The surface that the nanobody covered on its target, a KTSC domain-containing protein from Bacillota, was made of short strands and neighbouring loops, including the segment near the N-terminus. It mixed hydrophobic side chains with hydroxyl groups and charges. All structures and binding effects described here came from computation, and none was measured.

Target sequence: MGGTAMKKSIDGKVINMDFVEGKTLSTVGYDDESKVLAIEFTRGPVHVYNEVPKNVFDELLKAPSPDVYFDEKIRYVYKNRRVW

Starting nanobody: QVQLVESGGGSVQAGGSLRLSCAASGTTSSIALYGWFRQAPGKEREGVAALRVSNGREYYADSVKGRFTVSLDNAKNTVYLQMNSLKPEDTALYYCAALGRGSRSLKSNGTFTYWGQGTQVTVSA

The two are predicted to dock like this:
């Protein structure tokens, strides 16, 4: 019964955004129904990544460096667009 | 290694204001992020606001954006939550939390490590 996420409306969906300790990533969230990964960068922009498997989100949250995981496993793998 | 103590909670009528304080002690130089969370009876705990220490960036849940302001007095190791235009829906137990730097007490997954015991905020119609 205890969450640490902030609810935010992203791309028309309410997504729970969790904080990560990263130099380039600030918050991340996942919508299981649509398989969308949402990322808020420390510089402000928000991007959505399409067709992301749930295990990729789980691994990002557990990674020793979320920035490194994102750069290696997400950034150039999934189609994405800036939504804010 | 870090203790957090909230204060400033209380009862107020809708439209009113309250300012919560969170005094941090211990190894506070290792704190990367301060957060405010709340939990109403029967609901999941949710994030309200947060502040990243390195650059001062503030984060807000959509439900409080424009009404609440988080701030840090780094010299006093005290985090504040200024709550304006309060609504009955803001009634909850409010917690201060911190995410520390360092490999053993810190996870890259964004889980806050240190938590206060909470202060009650009650907003009546």
């Amino acid at each position: 019964m205890g969450g640490t996420a902030m609810k935010k409306s992203i791309d028309g969906k309410v997504i729970n955004m969790d904080f990560v300790e990263g130099k380039t990533l600030s918050t991340v969230g996942y919508d299981d129904e649509s398989k969308v990964l949402a990322i808020e960068f420390t510089r402000g922009p928000v991007h959505v990544y399409n067709e992301v498997p749930k295990n990729v989100f789980d691994e990002l949250l557990k990674a020793p460096s979320p920035d490194v995981y994102f750069d290696e496993k997400i950034r150039y793998v999934y189609k994405n667009r800036r939504v804010w | 290694q870090v203790q957090l103590v909230e204060s400033g909670g209380g009862s107020v009528q809708a439209g009113g204001s309250l300012r919560l304080s969170c005094a941090a002690s211990g190894t506070t130089s290792s704190i990367a992020l301060y957060g405010w969370f709340r939990q109403a009876p029967g609901k999941e705990r949710e994030g309200v606001a947060a502040l990243r220490v390195s650059n001062g960036r503030e984060y807000y849940a959509d439900s409080v954006k424009g009404r609440f302001t988080v701030s840090l007095d780094n010299a006093k190791n005290t985090v504040y939550l200024q709550m304006n235009s309060l609504k009955p829906e803001d009634t909850a137990l409010y917690y201060c939390a911190a995410l520390g730097r360092g490999s053993r007490s810190l996870k890259s997954n964004g889980t806050f490590t240190y938590w206060g015991q909470g202060t009650q905020v009650t907003v009546s119609a």

Residues are numbered sequentially along each chain, without an antibody scheme. At the outset, the binder's framework lay along the target's N-terminal segment, from Gly2 to Ser9, while all three CDR loops met the target's Phe19. Each candidate was made from the working design, the best found up to that point, and compared with it.

The first candidate, L99Y, changed a CDR3 leucine that grazed the target's Glu21. On evaluation, it was predicted to bind about as strongly as the working design. The tyrosine packed against Glu21, but the fuller contact brought no evident benefit, and Leu99 stayed.

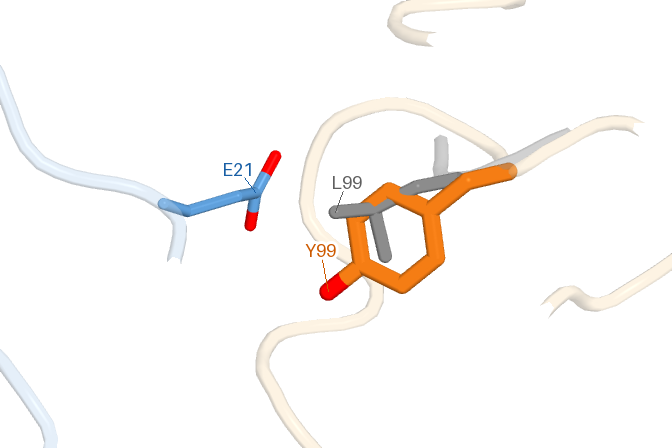
L99Y beside the target's Glu21, with the old side chain in gray, the new one in orange and target residues in blue. Dashes in these pictures mark polar contacts in a single prediction; the discussion ignores those that don't recur across predictions.

S54D altered a CDR2 serine that had no lasting contact with the target. In simulations of the complex, the variant bound about as favorably as the working design. The aspartate found no partner either, so its charge probably had little to act on, and it was not kept.

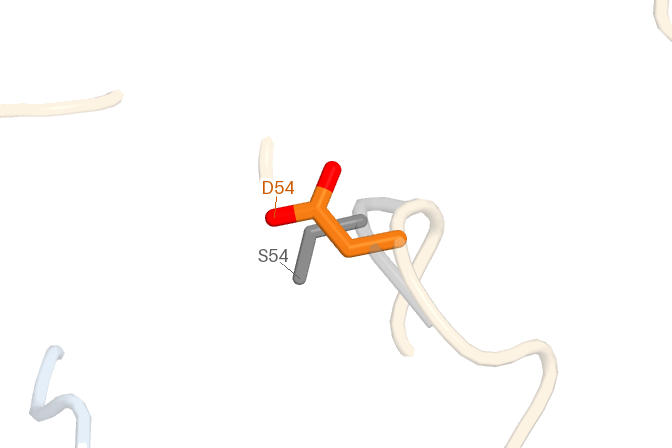
S54D, with no target residue near enough to be drawn.

Y59W+R101K+L106I combined three mutations. In CDR2, Tyr59 packed against the target's Met6, Phe19, Ser26, Thr27 and Glu40 and hydrogen-bonded to Ser26. In CDR3, Arg101 brushed the target's Glu21, and Leu106 had no steady partner. The combination made for a far worse predicted binder, which could not be placed reliably and was dropped. Tryptophan is larger than tyrosine and lacks its hydroxyl, making the well-surrounded position 59 a plausible culprit, although no mutation was tested alone.

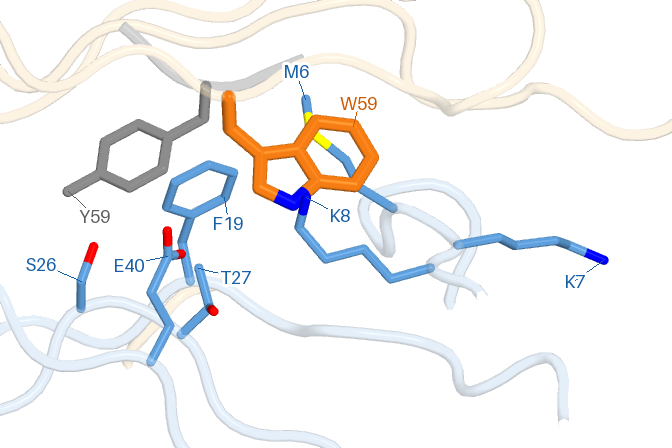
Y59W among the target's Met6, Lys7, Lys8, Phe19, Ser26, Thr27 and Glu40.

In R57K+S103A+F112W, the outgoing CDR2 arginine had formed a salt bridge with the target's Glu40. In CDR3, Ser103 had made no steady contact, and Phe112 had rested on the target's Phe19. This candidate was predicted to bind more strongly and became the working design. Lys57 kept the salt bridge, Ala103 skimmed the target's Glu21, and Trp112 touched both Thr4 and Phe19 of the target. The binder's Leu106 also settled against the target's Val20. The larger aromatic ring may have helped, but this comparison could not apportion the gain.

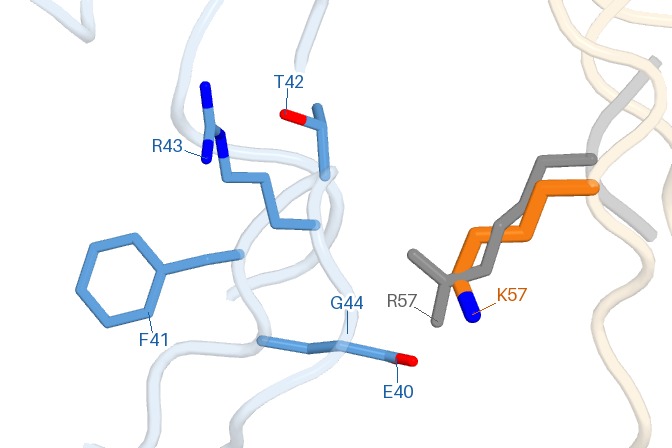
R57K beside the target's Glu40, Phe41, Thr42, Arg43 and Gly44.

R101Y replaced the CDR3 arginine at the edge of the target's Glu21. The simulated variant bound far less favorably and was set aside. Tyr101 packed on Glu21, but the whole pose shifted. The binder's Arg52 gained contacts with the target's Gly22 and Ser26, while framework Arg45 lost its packing and hydrogen bonds at the target's Gly2 and Gly3. That displacement, or the loss of a positive charge near the glutamate, may have outweighed the new contacts.

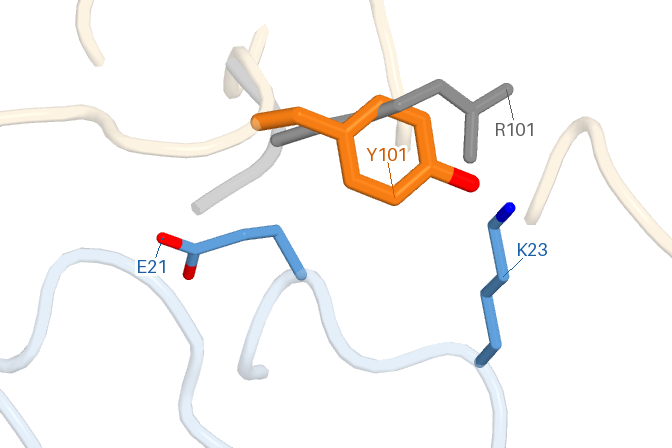
R101Y near the target's Glu21 and Lys23, with the old binder laid onto the new pose.

R52I removed a CDR2 arginine that hydrogen-bonded to the target's Ser26. Against the target, it made for a much poorer predicted binder, with no dependable pose, and Arg52 was retained. Isoleucine is short and branched, and its side chain cannot donate a hydrogen bond, which probably left this polar site unsatisfied.

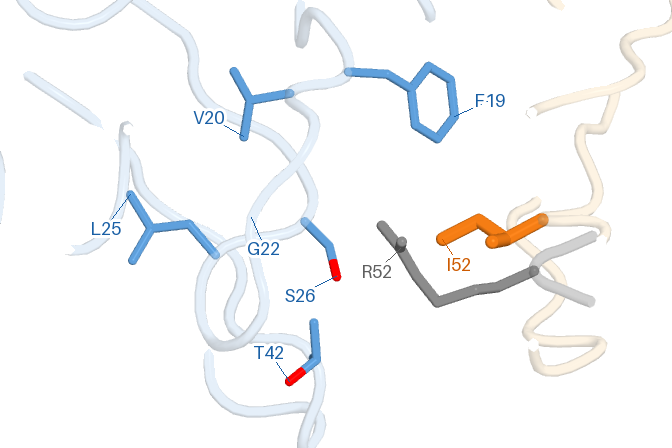
R52I amid the target's Phe19, Val20, Gly22, Leu25, Ser26 and Thr42.

R52F put an aromatic ring in place of the same partner of the target's Ser26. When evaluated, it was expected to bind far more weakly, and it was discarded without yielding a trustworthy complex. Two differently shaped hydrophobic residues had now fared alike, suggesting that the site needed arginine's reach and polar tip.

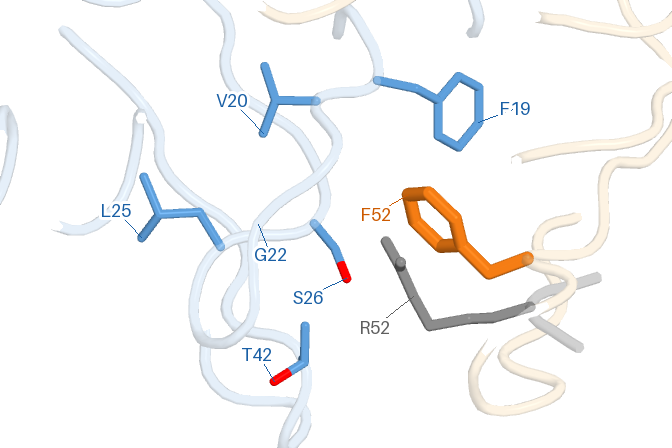
R52F with the target's Phe19, Val20, Gly22, Leu25, Ser26 and Thr42.

L33I+L106P+S108P changed CDR1 Leu33, which packed on the target's Phe19, and two CDR3 residues: Leu106, lying against the target's Val20, and Ser108, just touching its Leu61 and Lys62. In simulations the variant bound much less favorably, and it was not pursued. Its position on the target remained uncertain. Two prolines could have distorted CDR3 by restricting its backbone, or isoleucine could have fitted Phe19 poorly, and these effects could not be separated.

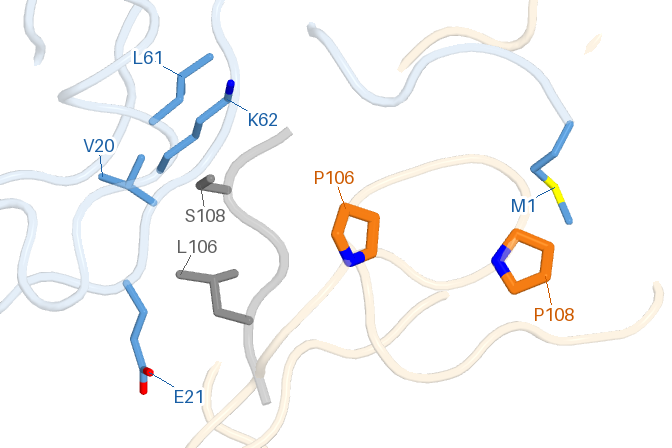
L106P+S108P near the target's Met1, Val20, Glu21, Leu61 and Lys62, with the variant laid onto the earlier design's pose.

K57L exchanged the CDR2 lysine paired with the target's Glu40 for a neutral residue. The result was a far worse predicted binder with no well-defined pose, so Lys57 stayed. Leucine cannot form a salt bridge, and the likeliest cost was leaving the target's carboxylate without its counter-charge.

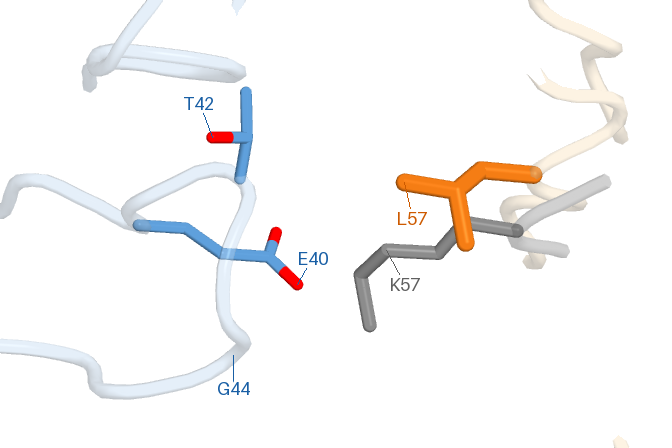
K57L beside the target's Glu40, Thr42 and Gly44.

S108L enlarged the CDR3 serine that lightly touched the target's Leu61 and Lys62. Its computed binding was about equal to that of the working design, which was kept. Leu108 found no steady partner, and the binder's Leu106 left the target's Val20, suggesting that these contacts contributed little.

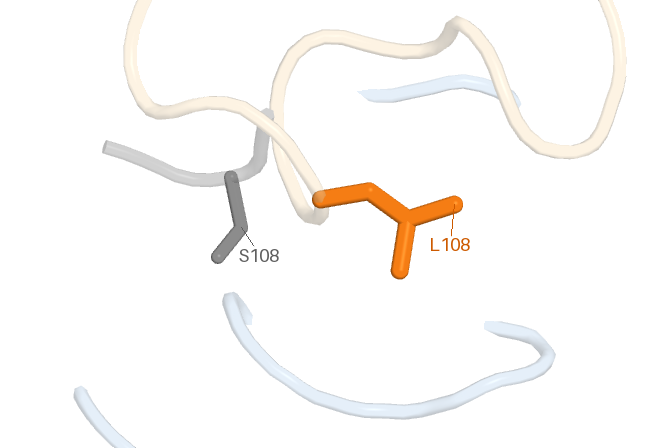
S108L, with the old binder laid onto the new pose and no target residue close enough to draw.

W112F restored the original residue where CDR3 tryptophan packed on the target's Thr4 and Phe19. The modelled variant bound less favorably, and Trp112 was retained. Phenylalanine touched the same two residues, while the binder's Leu106 lost the target's Val20. Since that contact had been shed without penalty in S108L, the smaller ring was the likelier cause. This reversal supported a role for tryptophan in the earlier three-mutation gain.

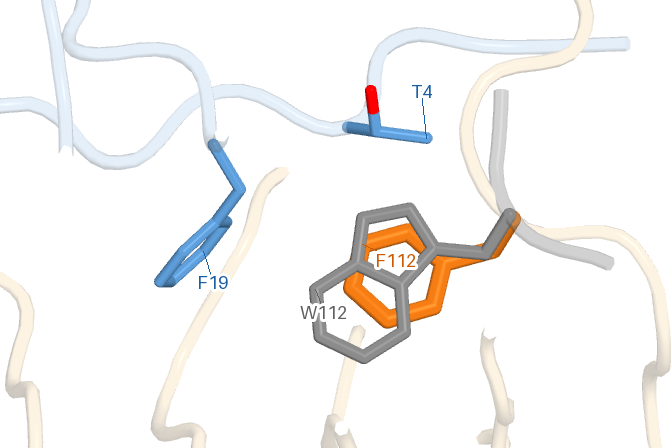
W112F against the target's Thr4 and Phe19.

G110H added a side chain to a CDR3 glycine whose backbone, in the working design, hydrogen-bonded to the target's Thr4. Predicted binding was essentially unchanged, and the mutation was not adopted. His110 packed on the target's Val20 and Leu61 and hydrogen-bonded to the Leu61 backbone. The binder's Leu99 packed on the target's Glu21, and its Asn109 bonded to the backbone of the target's Glu21 and Pro64. The Thr4 bond and the Leu106 contact disappeared, so the loop seemed to trade one set of interactions for another.

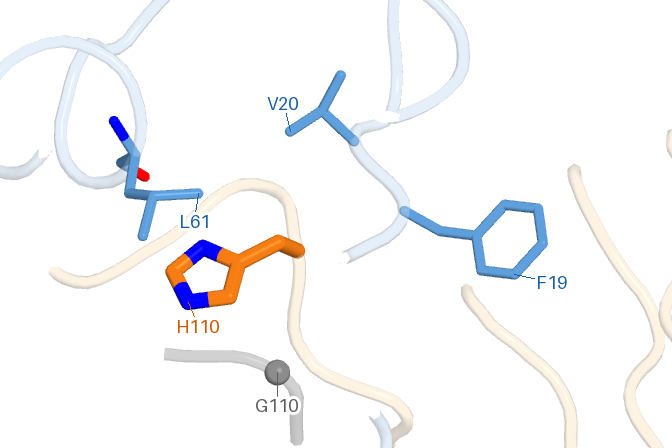
G110H near the target's Phe19, Val20 and Leu61, with the old binder laid onto the new pose.

G110Q gave the same glycine, with its backbone bond to the target's Thr4, a flexible polar side chain. This candidate was evaluated as about equal in predicted affinity, and Gly110 remained. Gln110 made no steady contact, and the binder's Leu106 again left the target's Val20. With such different contacts giving similar outcomes, position 110 appeared tolerant.

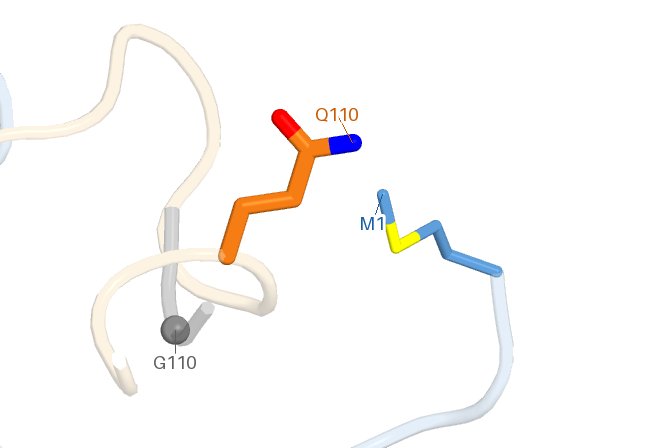
G110Q near the target's Met1, with the old binder laid onto the new pose.

A32S added a hydroxyl to a CDR1 alanine that only just reached the target's Glu21. In simulations it bound about as favorably as the working design and was not carried forward. Serine touched Glu21 just as lightly, probably being too short to do more.

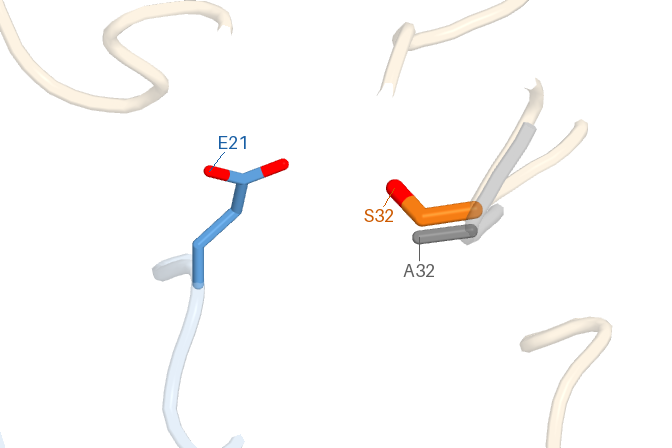
A32S beside the target's Glu21.

A32L placed a longer, nonpolar side chain at that same marginal contact with the target's Glu21. It made for a better predicted binder and became the working design. Leu32 packed on Glu21, and the binder's Arg52 gained packing against the target's Thr42. Glutamate has a nonpolar stem beneath its charge, which leucine may have covered where alanine and serine fell short.

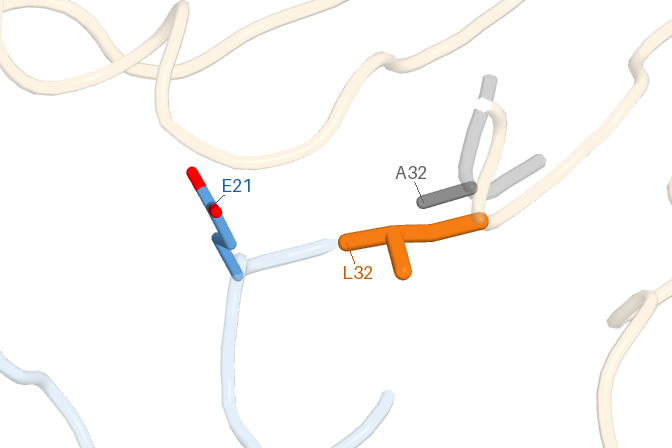
A32L beside the target's Glu21.

T111V changed a CDR3 threonine that had no steady contact with the target. This candidate was predicted to bind more strongly and took over as the working design. Val111 packed on the target's Phe19 and Val20, although the binder's Arg45 lost a hydrogen bond to the target's Gly2 backbone. Valine has nearly the shape of threonine, with a methyl in place of the hydroxyl, so it could probably join this hydrophobic patch without burying a polar group.

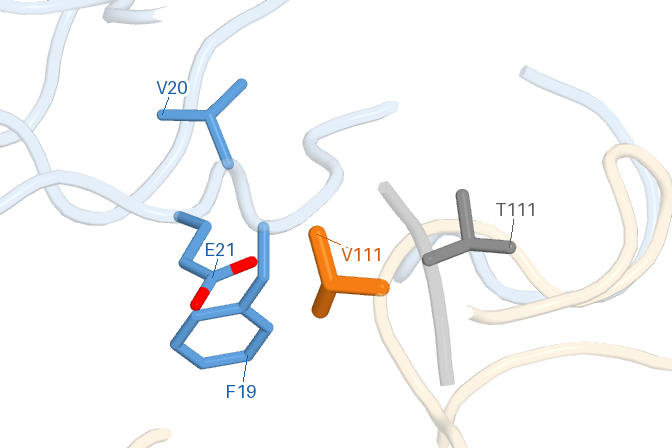
T111V beside the target's Phe19, Val20 and Glu21.

K57R returned arginine to the CDR2 position where lysine paired with the target's Glu40. The simulated variant bound about as favorably as the working design, and lysine was kept. Arg57 preserved the salt bridge, packed on the target's Gly44 and hydrogen-bonded to its backbone, while the binder's Tyr59 lost contact with the target's Thr27. Set beside K57L, this suggested that positive charge mattered more than which residue supplied it.

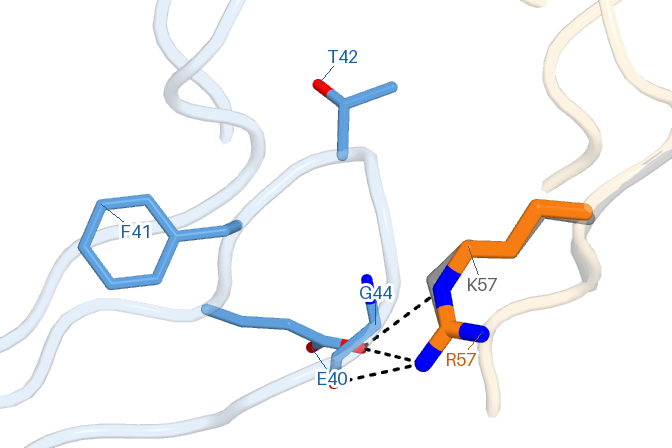
K57R beside the target's Glu40, Phe41, Thr42 and Gly44.

The best design overall carried A32L+R57K+S103A+T111V+F112W. It was predicted to bind far better than the starting nanobody, and its interface was modelled with confidence.

Final nanobody: QVQLVESGGGSVQAGGSLRLSCAASGTTSSILLYGWFRQAPGKEREGVAALRVSNGKEYYADSVKGRFTVSLDNAKNTVYLQMNSLKPEDTALYYCAALGRGARSLKSNGVWTYWGQGTQVTVSA

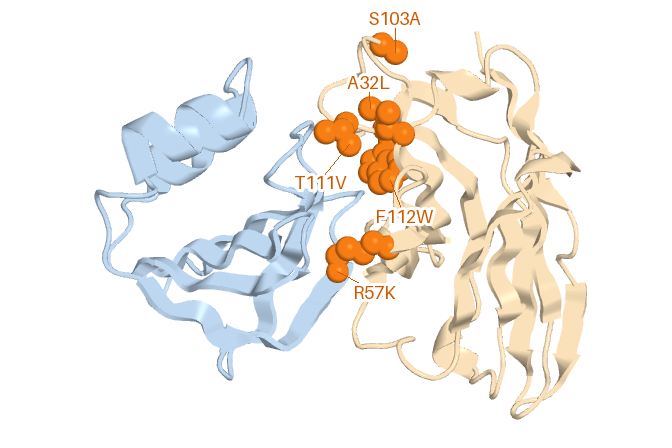
The whole final complex, with the target in pale blue, the binder in pale orange and side chains that differ from the start as orange spheres.

Taken together, the predictions favored a hydrophobic cluster around the target's Phe19, formed by the binder's Leu33, Ala50, Tyr59, Val111 and Trp112, with valine preferred to threonine at 111 and tryptophan to phenylalanine at 112. They also favored specific polar partners: Arg52 for the target's Ser26, which Tyr59 hydrogen-bonded to as well, and lysine or arginine at binder position 57 for the target's Glu40. Along the target's N-terminal segment, framework Phe37 and Trp115 packed on Thr4, while framework Gly47 and Asp62 paired with the backbone of Ala5 and Lys7, although these binder positions were never varied.

Near the target's Glu21, added bulk helped as leucine at binder position 32, made no difference as tyrosine at 99, and was strongly disfavored as tyrosine at 101. The single substitutions at binder positions 54, 108 and 110 offered nothing. Above all, the predictions argued against hydrophobic replacements at 52 and 57, and they gave reason for caution with tryptophan at 59 and prolines in CDR3, both tried only in combination.